Client: The target is a glycosyl transferase family 1 domain-containing protein from Bacteroidota: MIVPLFSGSGIRIKIIEGMALGKAIISTAIGAEGIDYKNGENILIANTPEEFLEAVEKCSESREFCNFIGSNARKLIEEKHNLDLITQKLEKFYKMVLEN

The starting nanobody, numbered sequentially, is: QVKLQESGGGLVQPGGSLRLSCASSVPLSSIGTMGWYRQAPGKQRELVAGISGSGSTFYADSVKGRFTISRDDAKNTVFLQMNSLTTEDTAVYYCNAVEPSSRPFRSYWGQGTQVTVSS

A model of the two together, with the target as the first chain:
Amino acid sequence: MIVPLFSGSGIRIKIIEGMALGKAIISTAIGAEGIDYKNGENILIANTPEEFLEAVEKCSESREFCNFIGSNARKLIEEKHNLDLITQKLEKFYKMVLEN
Amino acid sequence: QVKLQESGGGLVQPGGSLRLSCASSVPLSSIGTMGWYRQAPGKQRELVAGISGSGSTFYADSVKGRFTISRDDAKNTVFLQMNSLTTEDTAVYYCNAVEPSSRPFRSYWGQGTQVTVSS
């Protein structure tokens, strides 16, 4: 999946959704802001038309490369989700203890 | 700019082994993903093995269990150990690197090294 995003706050949700589905994402740095990504590993950051074309060409040459980037993207999102879930459970537990 | 130099190709008999090397002009820690592609005559270039900066690996089904990708950060080098080679592994093998986040996405290729599996 290729998402040429140059701006917009709602777009980050679609990037996260695409990453969770194991899709290869091409995005601007602004579009991916707030995601703890590693460019060239689990997302492809392109800020100019020339950089976007290079990223698209790389993905077009190799489905396997796209799958590799996408699998890394899914791993990032799954690790983030697990950490958030653990943190929420700990916060709820401590709140219950402190309120009694 | 990332410069990649492949080595280790050659002629080998079926069932034999080769180890390809890809030396990088920059530290591997500054590279997001490296991979080995191959292109046989009349075929499209295909990714056969990849390794990320975090150590995640990828193998094409055709090479799983026979090929192993690894990296040596001290030598700025990525390796492809190829075992149990068959004539269908004959191709030019290319190293590829994806440059890290200090610049927007860029991809670099080596010049390739020939692997020929023939009895």
């Amino acid at each position: 999946m290729i998402v040429p995003l140059f701006s917009g706050s709602g777009i980050r949700i679609k990037i996260i959704e695409g990453m969770a589905l194991g899709k290869a994402i091409i995005s601007t740095a602004i579009g991916a802001e707030g995601i703890d990504y590693k460019n060239g590993e689990n997302i492809l950051i392109a800020n100019t038309p020339e950089e976007f074309l290079e990223a698209v060409e790389k993905c077009s040459e190799s489905r396997e490369f796209c799958n590799f980037i996408g699998s890394n993207a899914r791993k990032l999102i799954e690790e983030k989700h697990n950490l958030d879930l653990i943190t929420q459970k700990l916060e709820k537990f401590y709140k219950m203890v402190l309120e009694n | 700019q990332v410069k990649l130099q492949e080595s280790g190709g050659g002629l080998v008999q079926p069932g034999g082994s080769l180890r390809l090397s890809c030396a990088s002009s920059v530290p591997l820690s500054s590279i997001g993903t490296m991979g080995w592609y191959r292109q046989a005559p009349g075929k499209q270039r295909e990714l056969v093995a990849g390794i990320s900066g975090s150590g995640s690996t990828f193998y094409a089904d055709s090479v799983k269990g026979r090929f192993t990708i690894s990296r040596d950060d001290a030598k700025n080098t990525v390796f492809l150990q190829m075992n149990s080679l068959t004539t269908e592994d004959t191709a030019v093998y290319y190293c590829n690197a994806v440059e890290p986040s200090s610049r927007p996405f860029r991809s670099y290729w080596g010049q390739g090294t020939q692997v020929t599996v023939s009895s």

Consultant: Every structure and outcome here comes from a computational prediction, with no experimental measurement behind it.

Client: The first variant is G53N, in the binder's CDR2, where Gly53 only grazes target Glu41. What happens?

Consultant: The prediction is essentially unchanged, so the starting design remains the baseline. Asn53 also just grazes Glu41, apparently adding little.

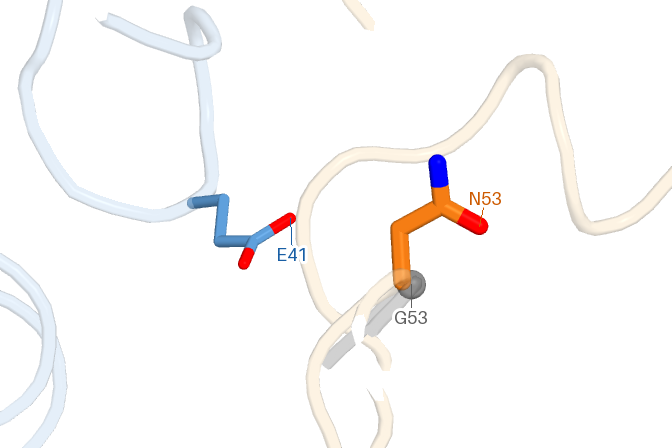
G53N beside target Glu41, with the old side chain gray, the new one orange and target residues blue. Each close-up shows one of several predicted models, with close polar atoms joined by dashes; the description keeps to bonds found in a majority of the models.

Client: And F58W? Phe58, also in CDR2, rests against target Glu64 and Phe68.

Consultant: It comes out level and is not kept. Tryptophan holds both contacts and reaches target Asn67, so a larger ring seems tolerated without being useful.

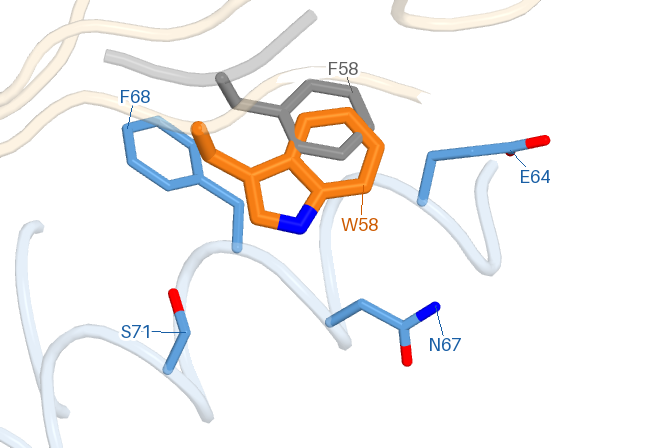
F58W with target Glu64, Asn67, Phe68 and Ser71.

Client: What about G50L with S56H in CDR2? Gly50 brushes target Phe68, and Ser56 brushes Phe68, Asn72 and Lys75.

Consultant: The pair is predicted to stabilize the complex and becomes the baseline. Leu50 meets target Phe65 and Phe68, His56 packs against the three residues serine only brushed, and binder Ser54 gains a hydrogen bond to target Lys38. Covering the aromatic patch probably helps, though neither swap can be credited alone.

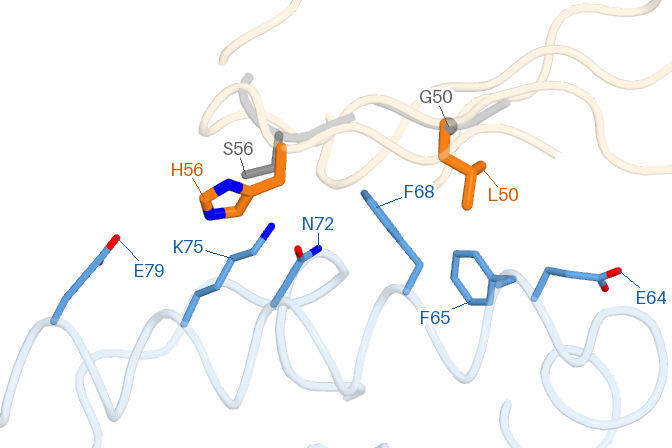
G50L and S56H with target Glu64, Phe65, Phe68, Asn72, Lys75 and Glu79.

Client: S52L replaces a CDR2 serine that hydrogen-bonds to target Glu41 and lies against Phe68. How does it fare?

Consultant: It falls far behind in the prediction, with no reliable binding pose. Leucine cannot make that side-chain hydrogen bond and may be too bulky here.

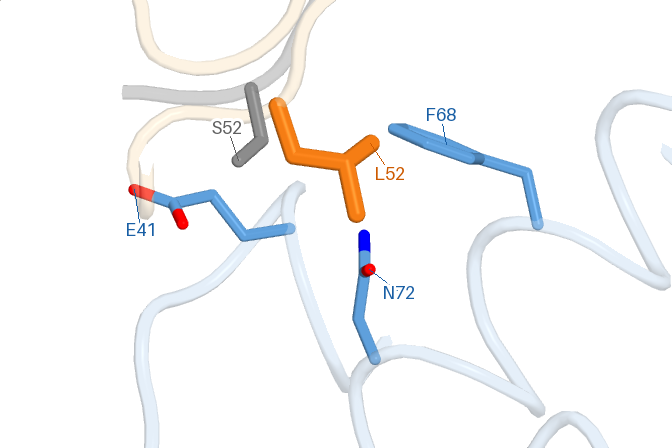
S52L laid onto the earlier design's pose, with target Glu41, Phe68 and Asn72.

Client: What does L50P do, given that Leu50 contacts target Phe65 and Phe68?

Consultant: The predicted effect is neutral, and leucine stays. Proline retains only Phe68, suggesting that this position need not reach Phe65.

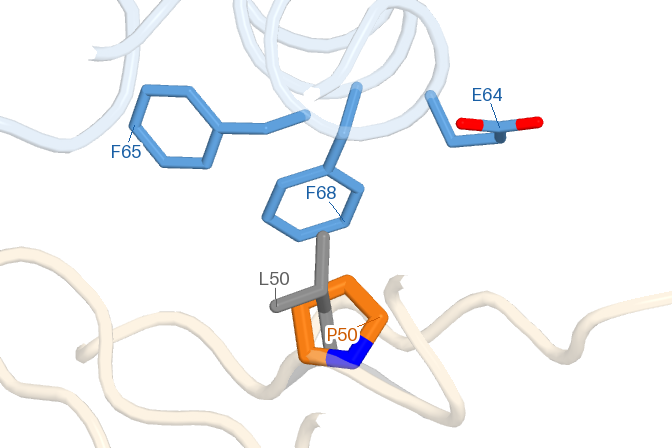
L50P with target Glu64, Phe65 and Phe68.

Client: Take G32H with F105W. Gly32 in CDR1 skims the target's Asn39, Gly40 and Glu41 loop, while Phe105 in CDR3 sits on Leu44, Glu51, Glu54 and Ala55.

Consultant: This variant is predicted to bind more weakly and is dropped. His32 hydrogen-bonds to the target's Asn39 backbone, Trp105 keeps its neighbors except Glu51, and binder Arg103 forms a salt bridge with that glutamate. These contacts do not readily explain the decline.

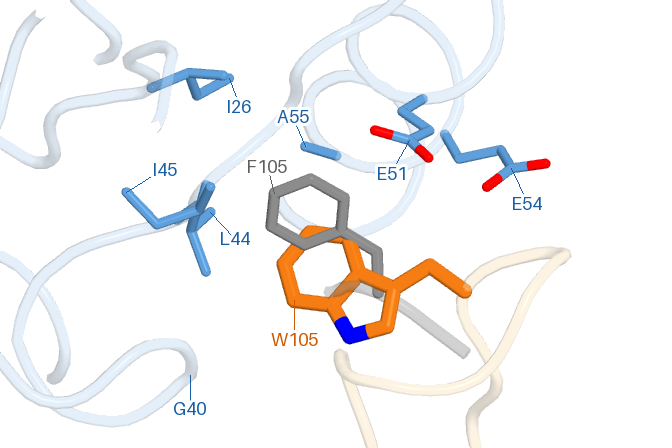
F105W with target Ile26, Gly40, Leu44, Ile45, Glu51, Glu54 and Ala55.

Client: How about L50I with V98E? Leu50 covers target Phe65 and Phe68, and Val98 in CDR3 also touches Phe65.

Consultant: The predicted effect is negative, so the baseline holds. No dependable pose emerges, but placing a charged glutamate against nonpolar Phe65 is a plausible cost.

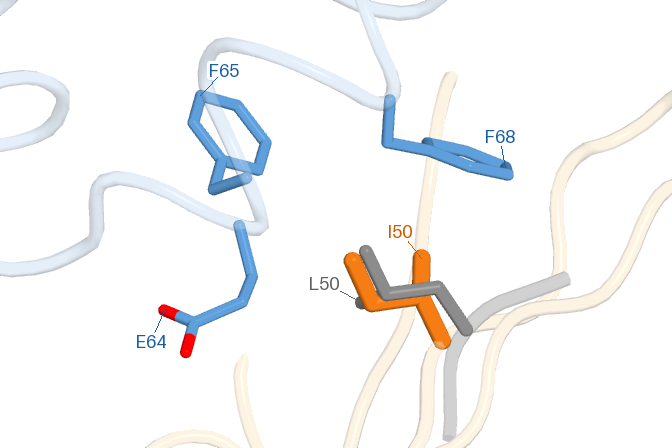
L50I with target Glu64, Phe65 and Phe68.

Client: And F58I with F105L? Phe58 meets target Glu64 and Phe68, and Phe105 meets target Leu44, Glu51, Glu54 and Ala55.

Consultant: They come out behind in the prediction and are discarded. Ile58 retains only Phe68, and Leu105 only Leu44. The smaller side chains probably cover the target's helices less well than the rings do.

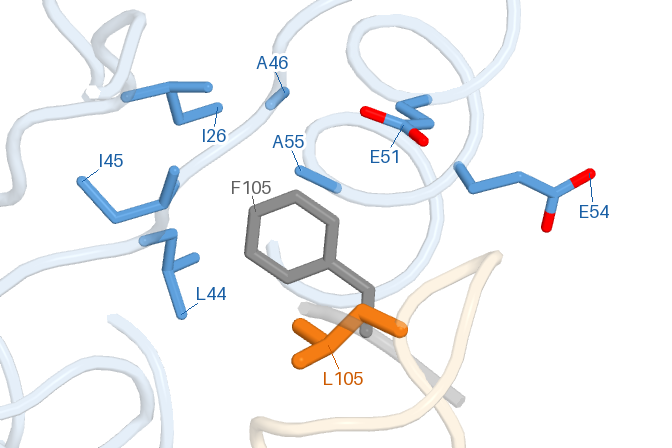
F105L with target Ile26, Leu44, Ile45, Ala46, Glu51, Glu54 and Ala55.

Client: What about G53N on the present baseline, where Gly53's backbone hydrogen-bonds to target Glu41?

Consultant: It is predicted to bind more tightly and is carried forward. Asn53 makes the same backbone bond, so the contacts offer no explanation. Since the swap is neutral in the starting design, its value may depend on the surrounding CDR2 residues.

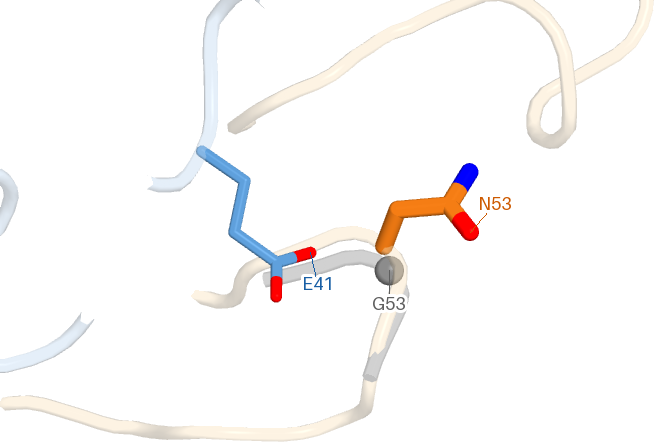
G53N with target Glu41.

Client: Next is S54G with P104L. Ser54 in CDR2 hydrogen-bonds to target Lys38 and Glu41, and Pro104 in CDR3 lies on target Ile45, Ala46, Asn47 and Glu51.

Consultant: These swaps are predicted to destabilize the complex and are left out. Gly54 keeps just its backbone bond to Glu41, binder Asn53 loses its own, and Leu104 contacts only Glu51. Either the missing hydroxyl or the reduced packing could be responsible.

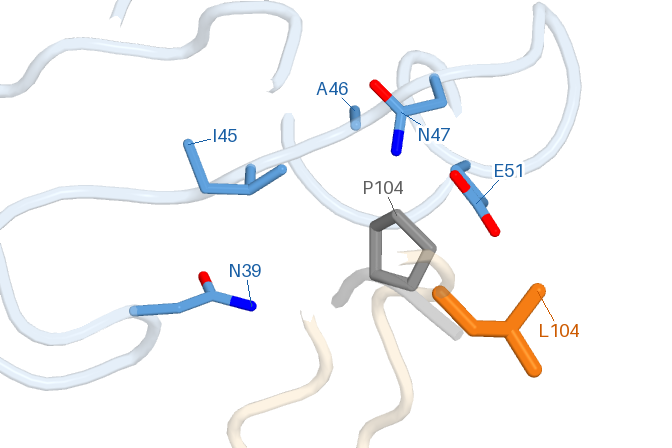
P104L with target Asn39, Ile45, Ala46, Asn47 and Glu51.

Client: What happens with S102N? Ser102, in CDR3, has no consistent contact with the target.

Consultant: The predicted effect is positive, and Asn102 joins the baseline. It has no consistent contact either, so an influence on loop shape is only a guess.

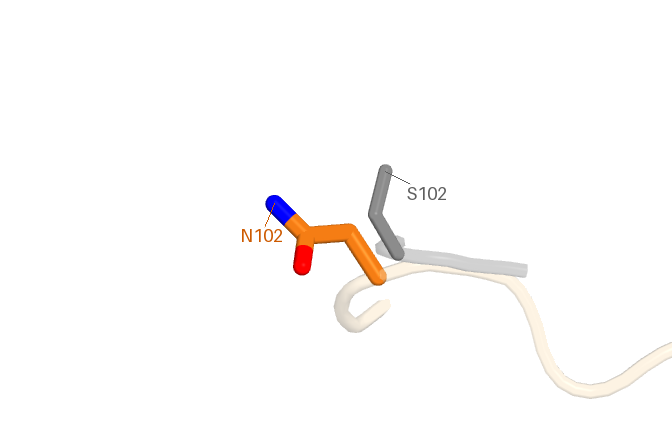
S102N, with no target residue close enough to be drawn.

Client: Consider T33S, F58Y and P100G together. Thr33 in CDR1 hydrogen-bonds to target Gly40 and touches Phe68, Phe58 rests on target Glu64 and Phe68, and Pro100 in CDR3 grazes target Asn39.

Consultant: The trio comes out ahead in the prediction, and all three are kept. Ser33 preserves the Gly40 bonds but gives up Phe68, while Tyr58 and Gly100 have their predecessors' contacts. Binder Arg45 also loses a salt bridge to target Glu61, so the contacts leave the gain unexplained.

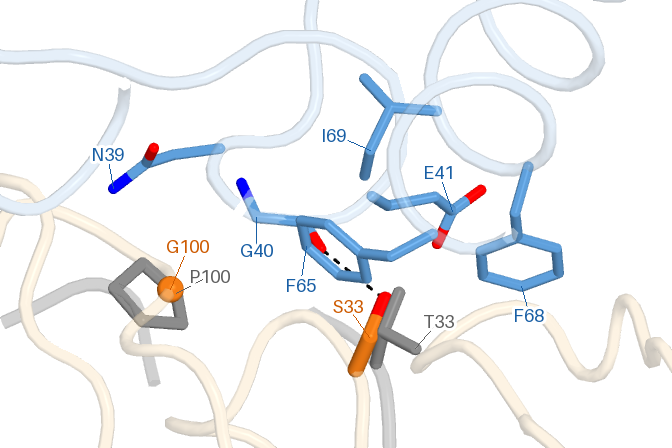
T33S and P100G with target Asn39, Gly40, Glu41, Phe65, Phe68 and Ile69.

Client: What of S54R, Y58L and F105G? Ser54 bonds to target Lys38 and Glu41, and Tyr58 meets target Glu64 and Phe68. Phe105 lies against target Leu44, Glu54, Ala55 and Lys58, pairing backbones with Ile45.

Consultant: The predicted effect is strongly negative, and the baseline stands. Arg54 trades serine's side-chain hydrogen bonds for a salt bridge to target Glu79, Leu58 loses Glu64, and Gly105 hardly reaches the target. Removing the ring at 105 is likely costly, though the other swaps may contribute.

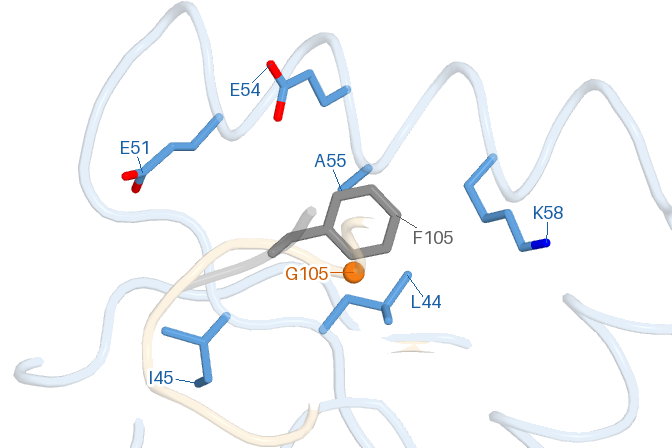
F105G with target Leu44, Ile45, Glu51, Glu54, Ala55 and Lys58.

Client: And G32N with N96S? Gly32 skims target Asn39, Gly40 and Glu41, while Asn96 in CDR3 hydrogen-bonds to target Lys58.

Consultant: Binding is predicted to be much weaker, and neither is kept. The pose is uncertain, but serine may be too short to reach Lys58, or position 32 may need glycine's backbone freedom.

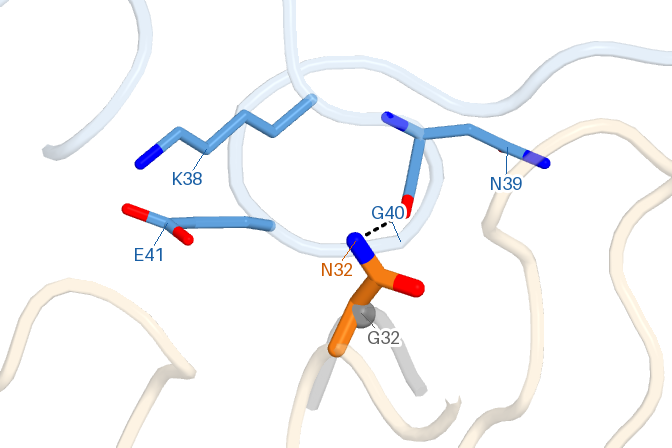
G32N with target Lys38, Asn39, Gly40 and Glu41.

Client: How does L50I do with S101T? Leu50 contacts target Phe65 and Phe68, and Ser101 in CDR3 brushes target Asn39.

Consultant: The prediction shows no real change, so the baseline stays. Both new residues keep those contacts. Isoleucine seems acceptable at 50, which points toward V98E as the problem in the earlier pairing.

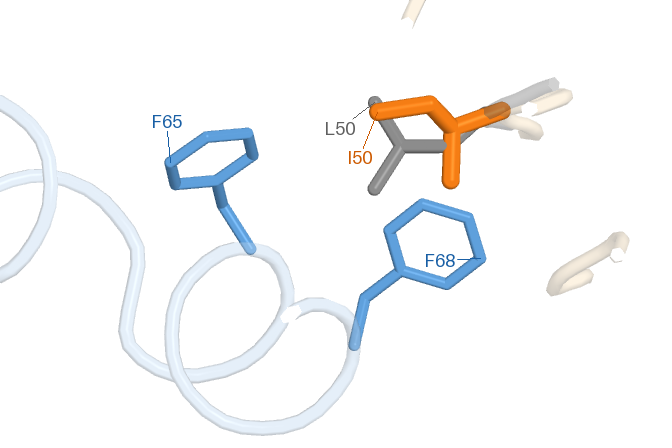
L50I with target Phe65 and Phe68.

Client: What about Y58I with V98G? Tyr58 sits against target Glu64 and Phe68, and Val98 against target Phe65.

Consultant: This pair is predicted to destabilize the complex and is set aside. Ile58 keeps both neighbors, but Gly98 has no lasting contact, and binder Ser54 loses its bond to target Lys38. Losing valine's nonpolar packing may matter, as may losing the ring at 58.

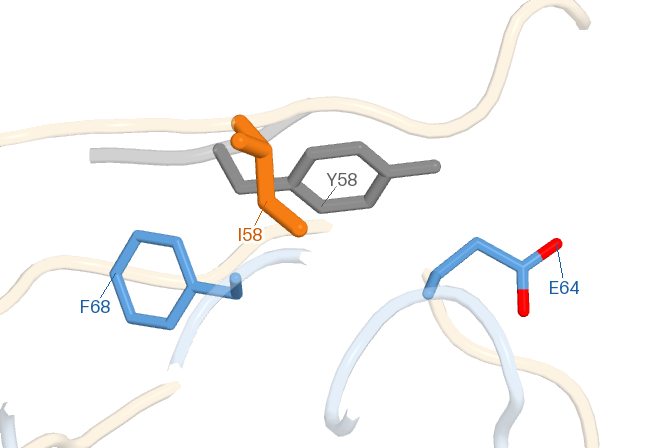
Y58I with target Glu64 and Phe68.

Client: Take P104G with S107E, both in CDR3. Pro104 now rests on target Glu51, and Ser107 only just reaches target Lys58.

Consultant: The variant is predicted to bind more tightly and becomes the baseline. Glu107 forms a salt bridge with Lys58, and Gly104 touches the target only lightly. The backbones of binder Glu99 and Ser101 now bond to target Asn39 in place of Arg103's. Charge pairing and a more flexible loop could both contribute.

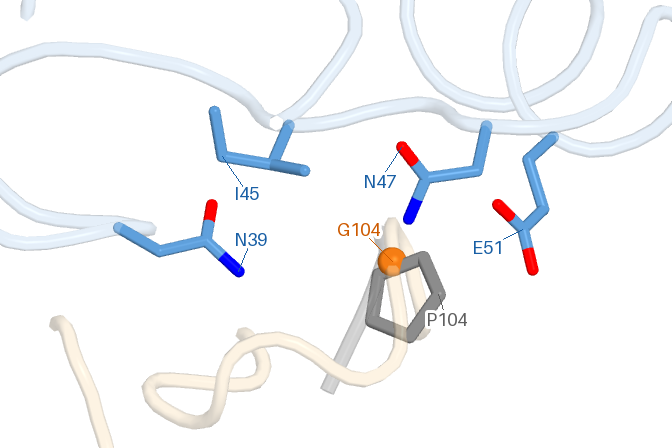
P104G with target Asn39, Ile45, Asn47 and Glu51.

Client: And G32S, V98L and R103T? Gly32 skims target Asn39, Gly40 and Glu41, Val98 meets target Phe65, and Arg103 in CDR3 grazes target Asn47 and Glu51.

Consultant: They come out far behind in the prediction and are dropped. Ser32 bonds to Asn39's backbone, Leu98 adds contact with Gly40, and Thr103 bonds to Glu51, yet binder Ser33 loses both hydrogen bonds to Gly40. The added bulk may disturb the fit against this target loop.

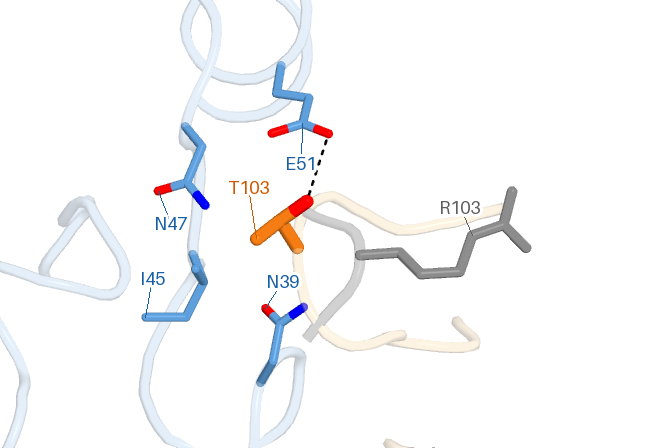
R103T with target Asn39, Ile45, Asn47 and Glu51.

Client: Which design is best overall?

Consultant: The one carrying T33S, G50L, G53N, S56H, F58Y, P100G, S102N, P104G and S107E. It comes out far ahead of the start in the prediction, with a confidently modelled interface: QVKLQESGGGLVQPGGSLRLSCASSVPLSSIGSMGWYRQAPGKQRELVALISNSGHTYYADSVKGRFTISRDDAKNTVFLQMNSLTTEDTAVYYCNAVEGSNRGFREYWGQGTQVTVSS

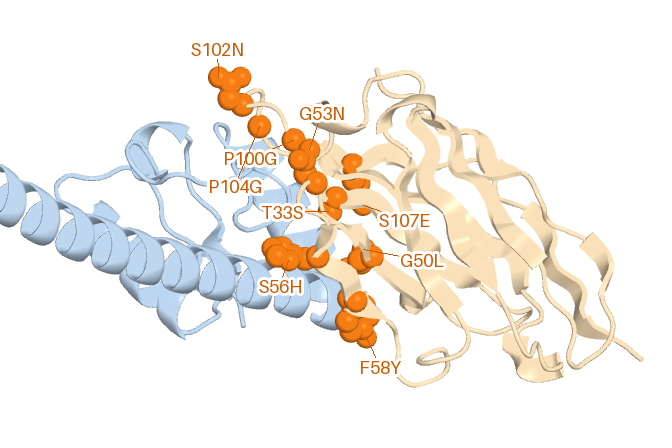
The final complex, with the target pale blue, the binder pale orange and side chains that differ from the start as orange spheres.

Client: What does this target want from a binder?

Consultant: Along the target loop from Lys38 to Glu41, the predictions favor small hydrogen-bonding residues, namely binder Ser33, Ser52 and Ser54. Around target Phe65 and Phe68, they favor nonpolar side chains at binder positions 50 and 98, histidine at 56 and an aromatic ring at 58, with 50 fairly tolerant of shape. Binder Phe105 covers target Leu44 and the neighboring helix, while target Lys58 takes hydrogen bonds from binder Tyr37 and Asn96 and a salt bridge from Glu107.

The predictions disfavor leucine at binder position 52. They also disfavor variants that replace Gly32, Ser54, Asn96, Val98 or Phe105, or remove the ring at 58, although those swaps appear only in combinations, so their individual costs are uncertain.